Designing a nanobody against the sulfurtransferase GlpE

The site on the thiosulfate sulfurtransferase GlpE, from Gammaproteobacteria, mixes acidic side chains with hydrophobic ones on a largely helical surface. Covering hydrophobic groups is favorable, but taking water away from a carboxylate is costly, and a binder has to manage both within a small area. All structures and binding effects here come from computation, not from measurement.

Target sequence: MKKFSTVTVTGMPELLAADDALLLDCRLLRDYREGHIENAMHAHDDLVESLIKKADKATPLVIYCYHGHSSEHLAELFGNFGFQNVYSVEGGYARWLESRPPA

Starting nanobody: QVQLVESGGGLVQAGGSLRLSCAASGITSNPIGKGWYRQAPGKERELVAGIIVRTEMTYYADSVKGRFTISRDNAKNTVYLQMNSLKPEDTAVYYCAASISFTLGQLYWGQGTQVTVSS

The predicted pose of the binder on its target:
Amino acid sequence: MKKFSTVTVTGMPELLAADDALLLDCRLLRDYREGHIENAMHAHDDLVESLIKKADKATPLVIYCYHGHSSEHLAELFGNFGFQNVYSVEGGYARWLESRPPA
Amino acid sequence: QVQLVESGGGLVQAGGSLRLSCAASGITSNPIGKGWYRQAPGKERELVAGIIVRTEMTYYADSVKGRFTISRDNAKNTVYLQMNSLKPEDTAVYYCAASISFTLGQLYWGQGTQVTVSS
Repeated sequence: MKKFSTVTVTGMPELLAADDALLLDCRLLRDYREGHIENAMHAHDDLVESLIKKADKATPLVIYCYHGHSSEHLAELFGNFGFQNVYSVEGGYARWLESRPPA
Repeated sequence: QVQLVESGGGLVQAGGSLRLSCAASGITSNPIGKGWYRQAPGKERELVAGIIVRTEMTYYADSVKGRFTISRDNAKNTVYLQMNSLKPEDTAVYYCAASISFTLGQLYWGQGTQVTVSS
């Protein structure tokens, strides 16, 4: 049984409305620095370990990667450690970019 | 190059025990995470147990909690799976896995070792 749920780009704002919700970008650091979803934290190894060790397990975690595949692996890891509200973004950063209005 | 080599598989009667070992060399000698997966015929590969190297925090599939224990020997770059109270349902090829980084979620795999539990 999966230890996480999926969410669409259009479903993200409701999840992120919680004061303690975290948005995690698990793409490479270089790509994160070139552009990322507003308020996303880069899911580098130290952050992931710190969250697993210290964070409240009820903390909502919304995780995205390039296309929605690698984020499922990280989401599963958090779920294995008891996080109760873990979501992987379908389509990842690529889908989020497609959903943005033209400038 | 990544090399993970499993050992310790075999045939055992239900209720018995086996200890699997996984030795790592090359790039995976300094992984951030290590784990065990298994795949029974006609089924998808599934998580059995994992450990985060730096924190030594462990996690287990529900089906093996209380029966299996993951551990590691830092000096030998080896991870173990102690399997107790084995059931026929545990019959599978067991794969060692290692992760270098949580970013991108890439896992490196061994070739697998067969575990067969007879009734």

Residues are numbered sequentially along each chain, without an antibody numbering scheme. Every mutation is in the nanobody, and each trial is built on and compared with the current lead, initially the starting design.

Trial 1 is R54→S in CDR2, where the arginine forms salt bridges with target D46 and E49 and rests against E49. Predicted binding is reduced. Serine hydrogen-bonds to E49, and binder F102 gains contact with target L74, but a short, neutral side chain probably cannot replace the charge pairing.

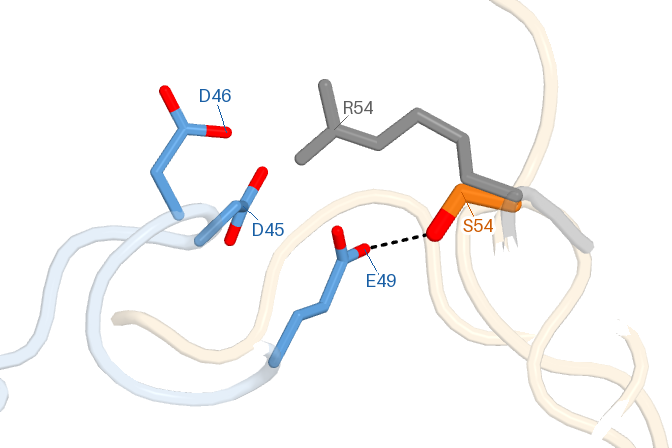
Close-up of R54→S near target D45, D46 and E49, with the old side chain gray, the new one orange and target residues blue. Here and below, any dashes link polar atoms that lie close in one sampled model; only those that persist from model to model count as bonds in the text.

Trial 2 makes S101→P in CDR3, replacing a serine that hydrogen-bonds to target D45. The predicted effect is strongly negative. No reliable binding pose emerges. Proline lacks the hydroxyl and restricts the backbone, so it may distort this part of the loop.

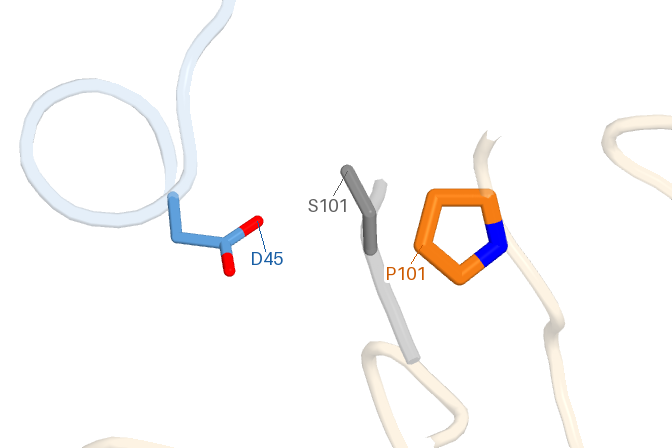
S101→P beside target D45.

Trial 3 combines R54→H/L104→V. R54 pairs with the target's acids, while L104 in CDR3 lies against target L28 and Y66 and hydrogen-bonds through its backbone to C26 and S70. The variant is predicted to bind worse. Histidine makes only a hydrogen bond to E49. Valine keeps the C26 bond and touches C65 and Y66, but loses L28 and S70. The missing salt bridges are a plausible cause, though valine may contribute.

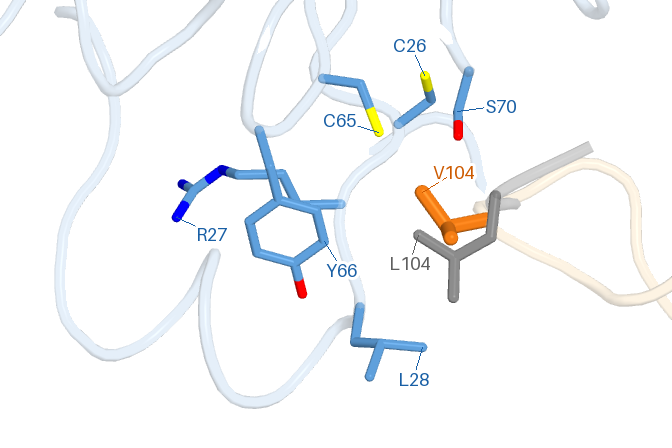
L104→V among target C26, R27, L28, C65, Y66 and S70.

In trial 4, R54→Q puts an amide in place of the arginine that bridges target D46 and E49. This is expected to hurt. Glutamine only grazes E49, and binder L104 loses its contacts with target C26 and Y66. A long polar side chain apparently falls short without the positive charge.

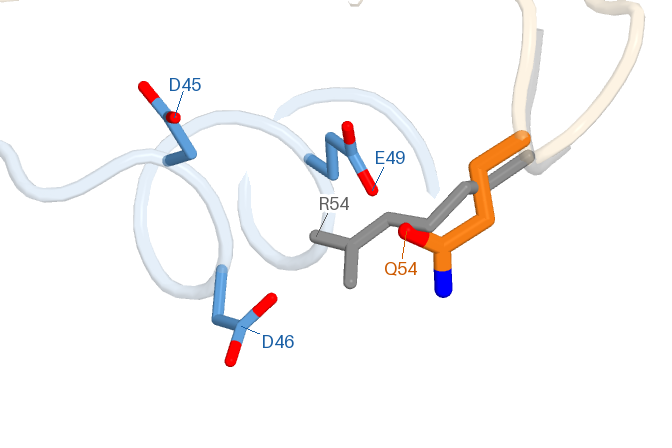
R54→Q with target D45, D46 and E49.

Trial 5 tests I32→S in CDR1, where isoleucine sits against target D45. Predicted binding is essentially unchanged, and I32 stays. Serine hydrogen-bonds to D45, while binder L104 again loses C26 and Y66. The polar contact may be a roughly even trade for what is lost.

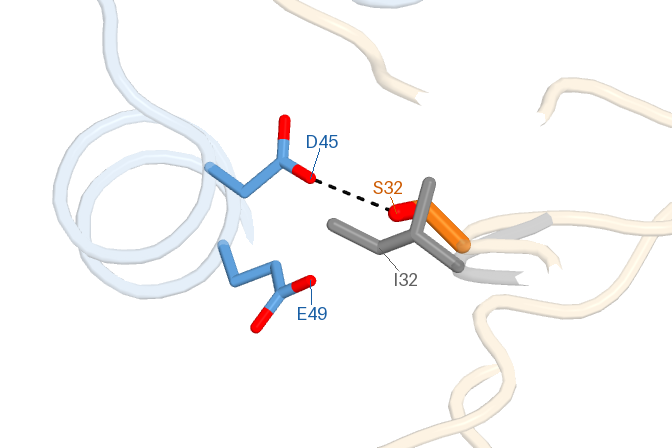
I32→S next to target D45 and E49.

Trial 6 is T103→K, at a CDR3 threonine that touches target R27. The mutation is predicted to weaken binding. Lysine lies against target H42 and A43 instead, binder S101 loses its bond to D45, and L104 loses C26 and Y66. Accommodating a long, charged side chain seems to disturb its neighbors in the loop.

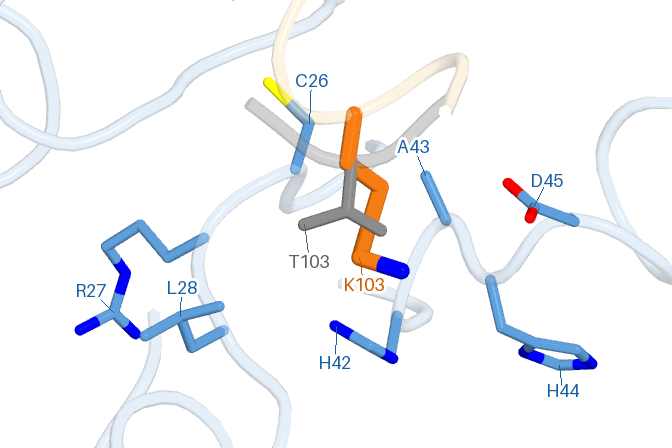
T103→K with target C26, R27, L28 and H42 through D45.

Trial 7 introduces G105→P in CDR3, where glycine barely reaches target S70 and H73. Predicted binding is improved, and this variant becomes the current lead. The proline ring settles against both residues, and binder T55 now meets target E49, although L104 gives up C26 and Y66. Proline probably adds contact surface while stiffening a flexible loop.

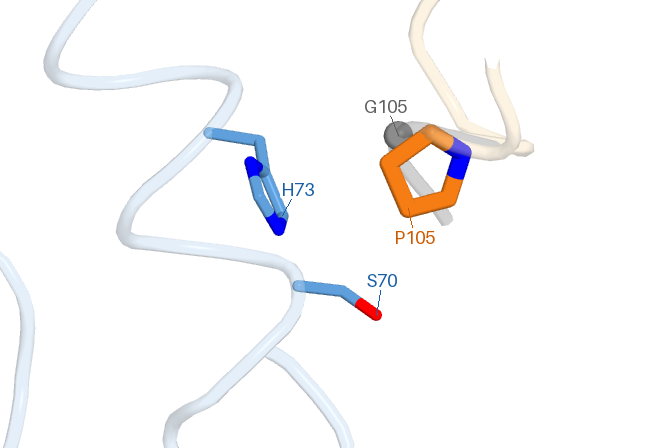
G105→P against target S70 and H73.

Trial 8 makes R54→Y, exchanging the salt-bridging partner of target D46 and E49 for an aromatic residue. The predicted effect is negative. Tyrosine hardly meets E49. Binder T55 loses E49 and T103 loses C26, which it touches in the current lead, while T103 bonds to the backbone of target A43 and L104 regains C26 and contacts L28. As with the other replacements, the lost charge is the likeliest reason.

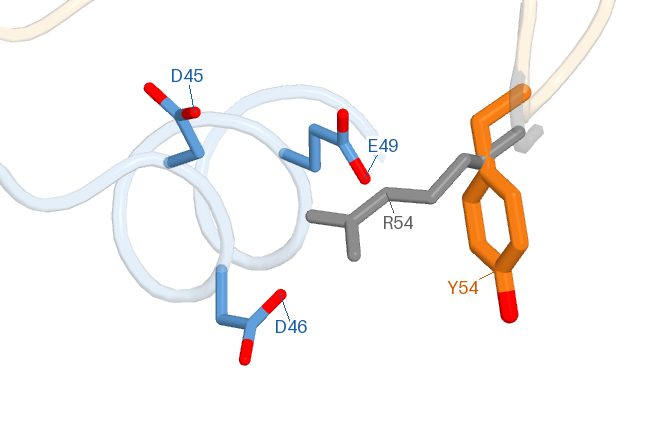
R54→Y near target D45, D46 and E49.

In trial 9, T55→Y enlarges the CDR2 residue that rests on target E49. Binding is predicted to weaken. Despite its size, tyrosine only brushes target E49 and K53, suggesting that the rigid ring cannot settle onto this part of the helix.

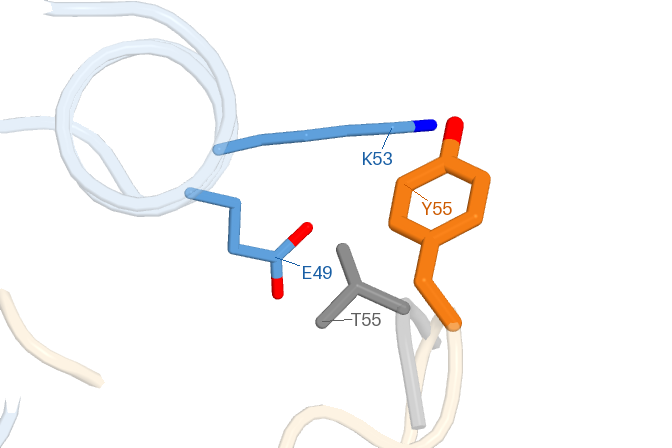
T55→Y beside target E49 and K53.

Trial 10 pairs F102→N/P105→K in CDR3. F102 contacts target D45, V48, E49 and L77, with a backbone hydrogen bond to D45, and P105 covers S70 and H73. Predicted binding is sharply reduced. The variant has no dependable pose. Replacing nonpolar rings with polar side chains probably removes important packing, but the share of each mutation is unknown.

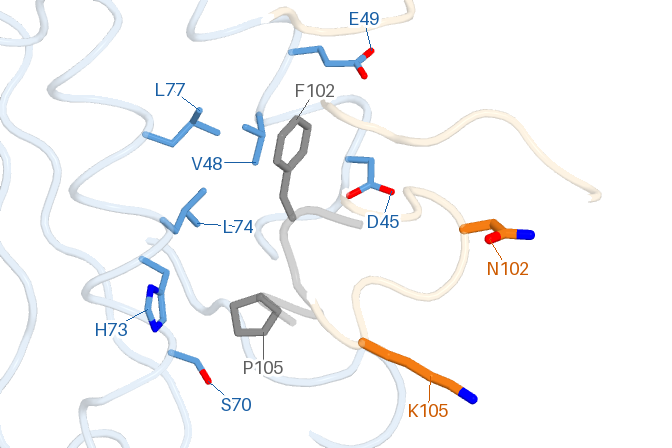
F102→N/P105→K laid onto the earlier design's pose, with target D45, V48, E49, S70, H73, L74 and L77.

Trial 11 makes F102→I/P105→Y, changing the same residues, which sit on the target's V48/L77 patch and on S70 and H73 respectively. This design is predicted to bind much worse. Isoleucine keeps D45, V48 and E49 but misses L77, and tyrosine touches only H73. Binder T103 moves from C26 to D45 and V48, and R54 no longer lies along E49. A poorer fit at 102, loss of proline's rigidity, or both could be responsible.

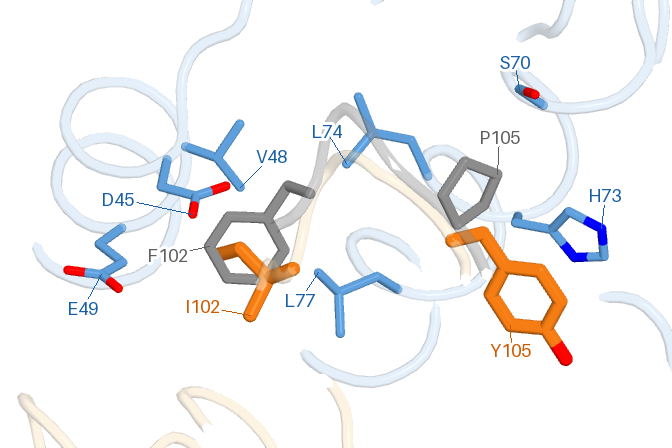
F102→I/P105→Y with target D45, V48, E49, S70, H73, L74 and L77.

Trial 12 is S101→T/F102→L, altering the serine bonded to target D45 and the phenylalanine on D45, V48, E49 and L77. Predicted binding stays about level, so the pair is not kept. Both new residues preserve those contacts, and binder T103 shifts from target C26 to L74. The mutations could each be neutral, or they could offset one another.

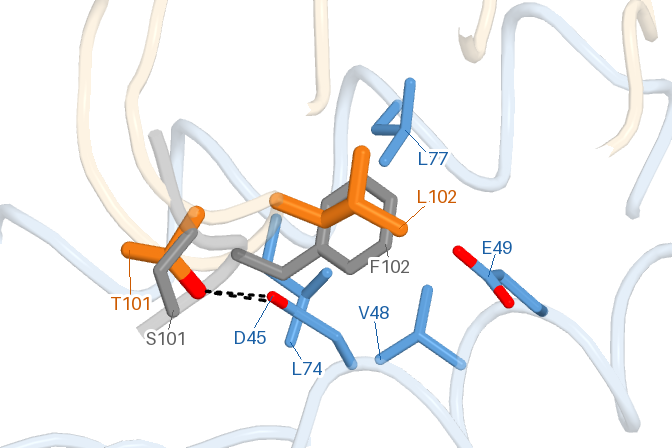
S101→T/F102→L with target D45, V48, E49, L74 and L77.

Trial 13 combines M57→R/T103→D. M57 in CDR2 lies on target I52, K53 and F81, and T103 touches C26. Together they are expected to hurt considerably. The modelling finds no convincing pose. Arginine might be repelled by target K53, or aspartate might be costly to bury near D45, and the trial cannot separate these explanations.

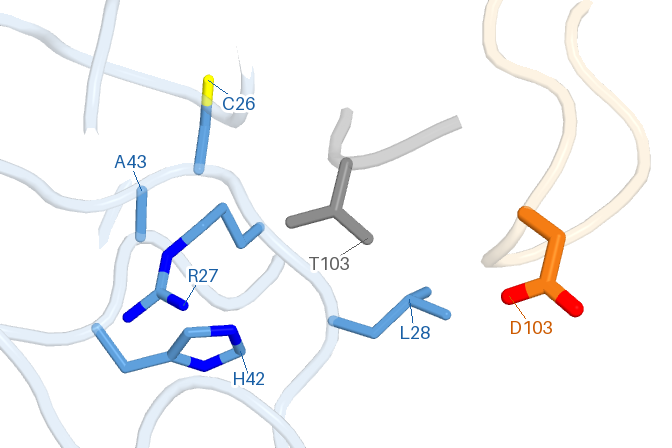
T103→D laid onto the earlier design's pose, with target C26, R27, L28, H42 and A43.

Trial 14 tests F102→L alone, at the residue touching target D45, V48, E49 and L77. It is predicted to strengthen binding and joins the current lead. Leucine retains the backbone bond to D45 and the packing with V48, E49 and L77. Binder T103 trades C26 for H44 and L74, while R54 stops resting on E49. Leucine may fit more comfortably than the ring while still reaching L77, which isoleucine misses. By comparison, S101→T appears to cancel this gain in trial 12.

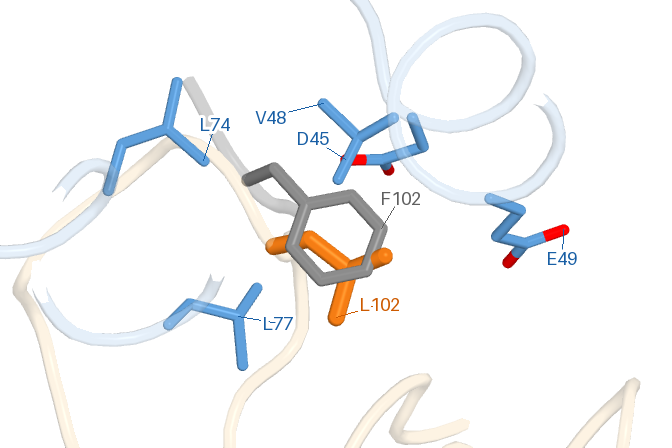
F102→L among target D45, V48, E49, L74 and L77.

Trial 15 makes S101→L, again removing the hydroxyl that bonds to target D45. Predicted binding is greatly reduced. No trustworthy pose remains. Taken with the proline and threonine variants, this suggests a tight position beside the carboxylate, best suited to a small polar residue.

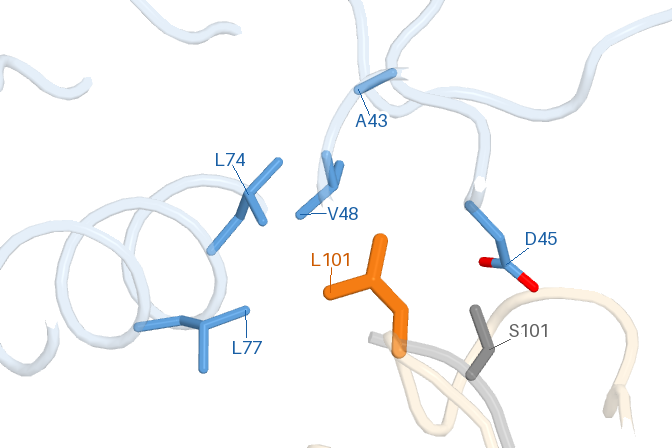
S101→L with target A43, D45, V48, L74 and L77.

Trial 16 is T55→I/T103→I, with T55 on target E49 and T103 on H44 and L74. The predicted effect is positive, and both mutations enter the current lead. I55 spans target E49, I52 and K53, and I103 contacts C26, A43, H44 and L74. Binder I52 meets target I52 and R54 lies along E49 again, while M57 loses K53, Y59 loses L77 and S101 loses its bond to D45. Isoleucine keeps threonine's branching and adds nonpolar surface, which probably fills these spaces better, though neither mutation can be credited alone.

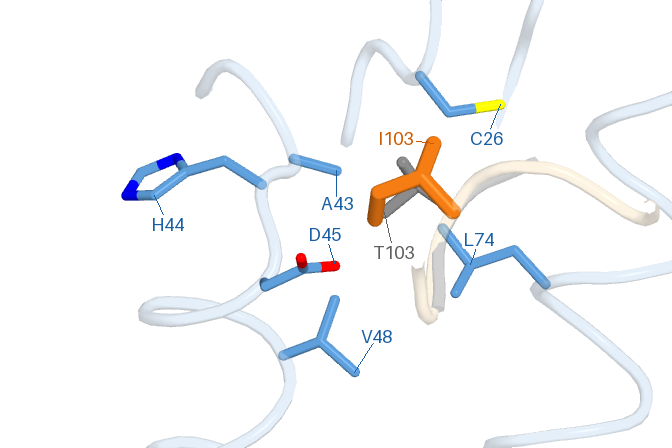
T103→I with target C26, A43, H44, D45, V48 and L74.

Trial 17 makes I55→A/I103→Y, shrinking the residue on target E49, I52 and K53 and enlarging the one on C26, A43, H44 and L74. The pair is predicted to weaken binding severely. The complex cannot be placed with confidence. Alanine may leave a gap, tyrosine may crowd its pocket, or both.

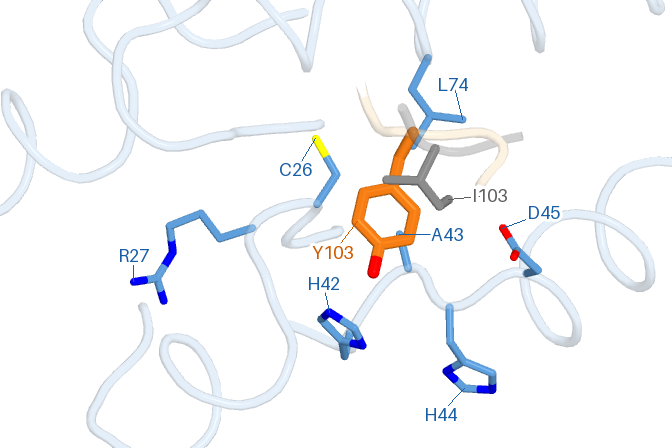
I103→Y with target C26, R27, H42 through D45 and L74.

Trial 18 tests S99→R, at a CDR3 position with no persistent target contact. Predicted binding is about the same, and serine is retained. Arginine makes no lasting contact either, so its charge is probably too distant from the target's acids to matter.

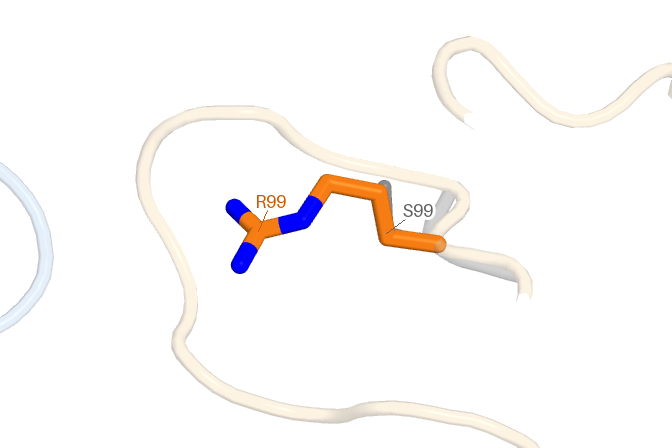
S99→R, with no target residue close enough to be drawn.

Trial 19 pairs M57→E/Q106→E. M57 touches target I52 and F81, while Q106 in CDR3 has no stable contact. The predicted effect is neutral, and the current lead stands. E57 still meets I52 and F81, perhaps through the carbon portion of its side chain, and E106 remains out of contact.

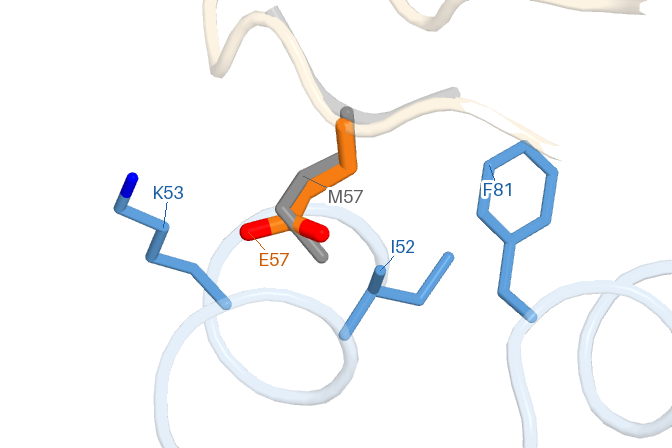
M57→E near target I52, K53 and F81.

The best design overall is that of trial 16, carrying T55→I/F102→L/T103→I/G105→P. It has a confidently modelled interface and is predicted to bind far better than the starting nanobody.

Final nanobody: QVQLVESGGGLVQAGGSLRLSCAASGITSNPIGKGWYRQAPGKERELVAGIIVRIEMTYYADSVKGRFTISRDNAKNTVYLQMNSLKPEDTAVYYCAASISLILPQLYWGQGTQVTVSS

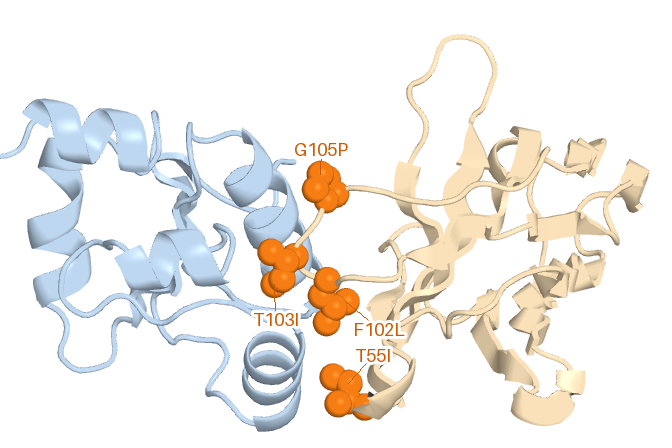
The whole final complex, with the target pale blue, the binder pale orange and side chains that differ from the start as orange spheres.

For this target, the predictions favor a well-placed positive charge backed by closely fitting nonpolar side chains. Binder R54 pairs with target D46 and E49, and no tested substitute matches it. In CDR3, the favored residues are leucine at 102, bonded through its backbone to target D45 and covering V48 and L77, isoleucine at 103 against C26, A43, H44 and L74, and proline at 105 against H73. In CDR2, isoleucine at 55, favored jointly with I103, lies across target E49, I52 and K53, while binder I52, M57 and Y59 gather around target F81. Position 101 is best left as serine, probably in part for its size, since its hydrogen bond is absent from the best design. Positions 32, 99 and 106 appear tolerant, as does 57 toward glutamate.

The predictions argue against removing R54, and against proline or leucine at 101, tyrosine at 55 and lysine at 103. With less certainty, because they appear only in pairs, they also disfavor asparagine or isoleucine at 102, aspartate or tyrosine at 103, lysine or tyrosine at 105, alanine at 55 and arginine at 57.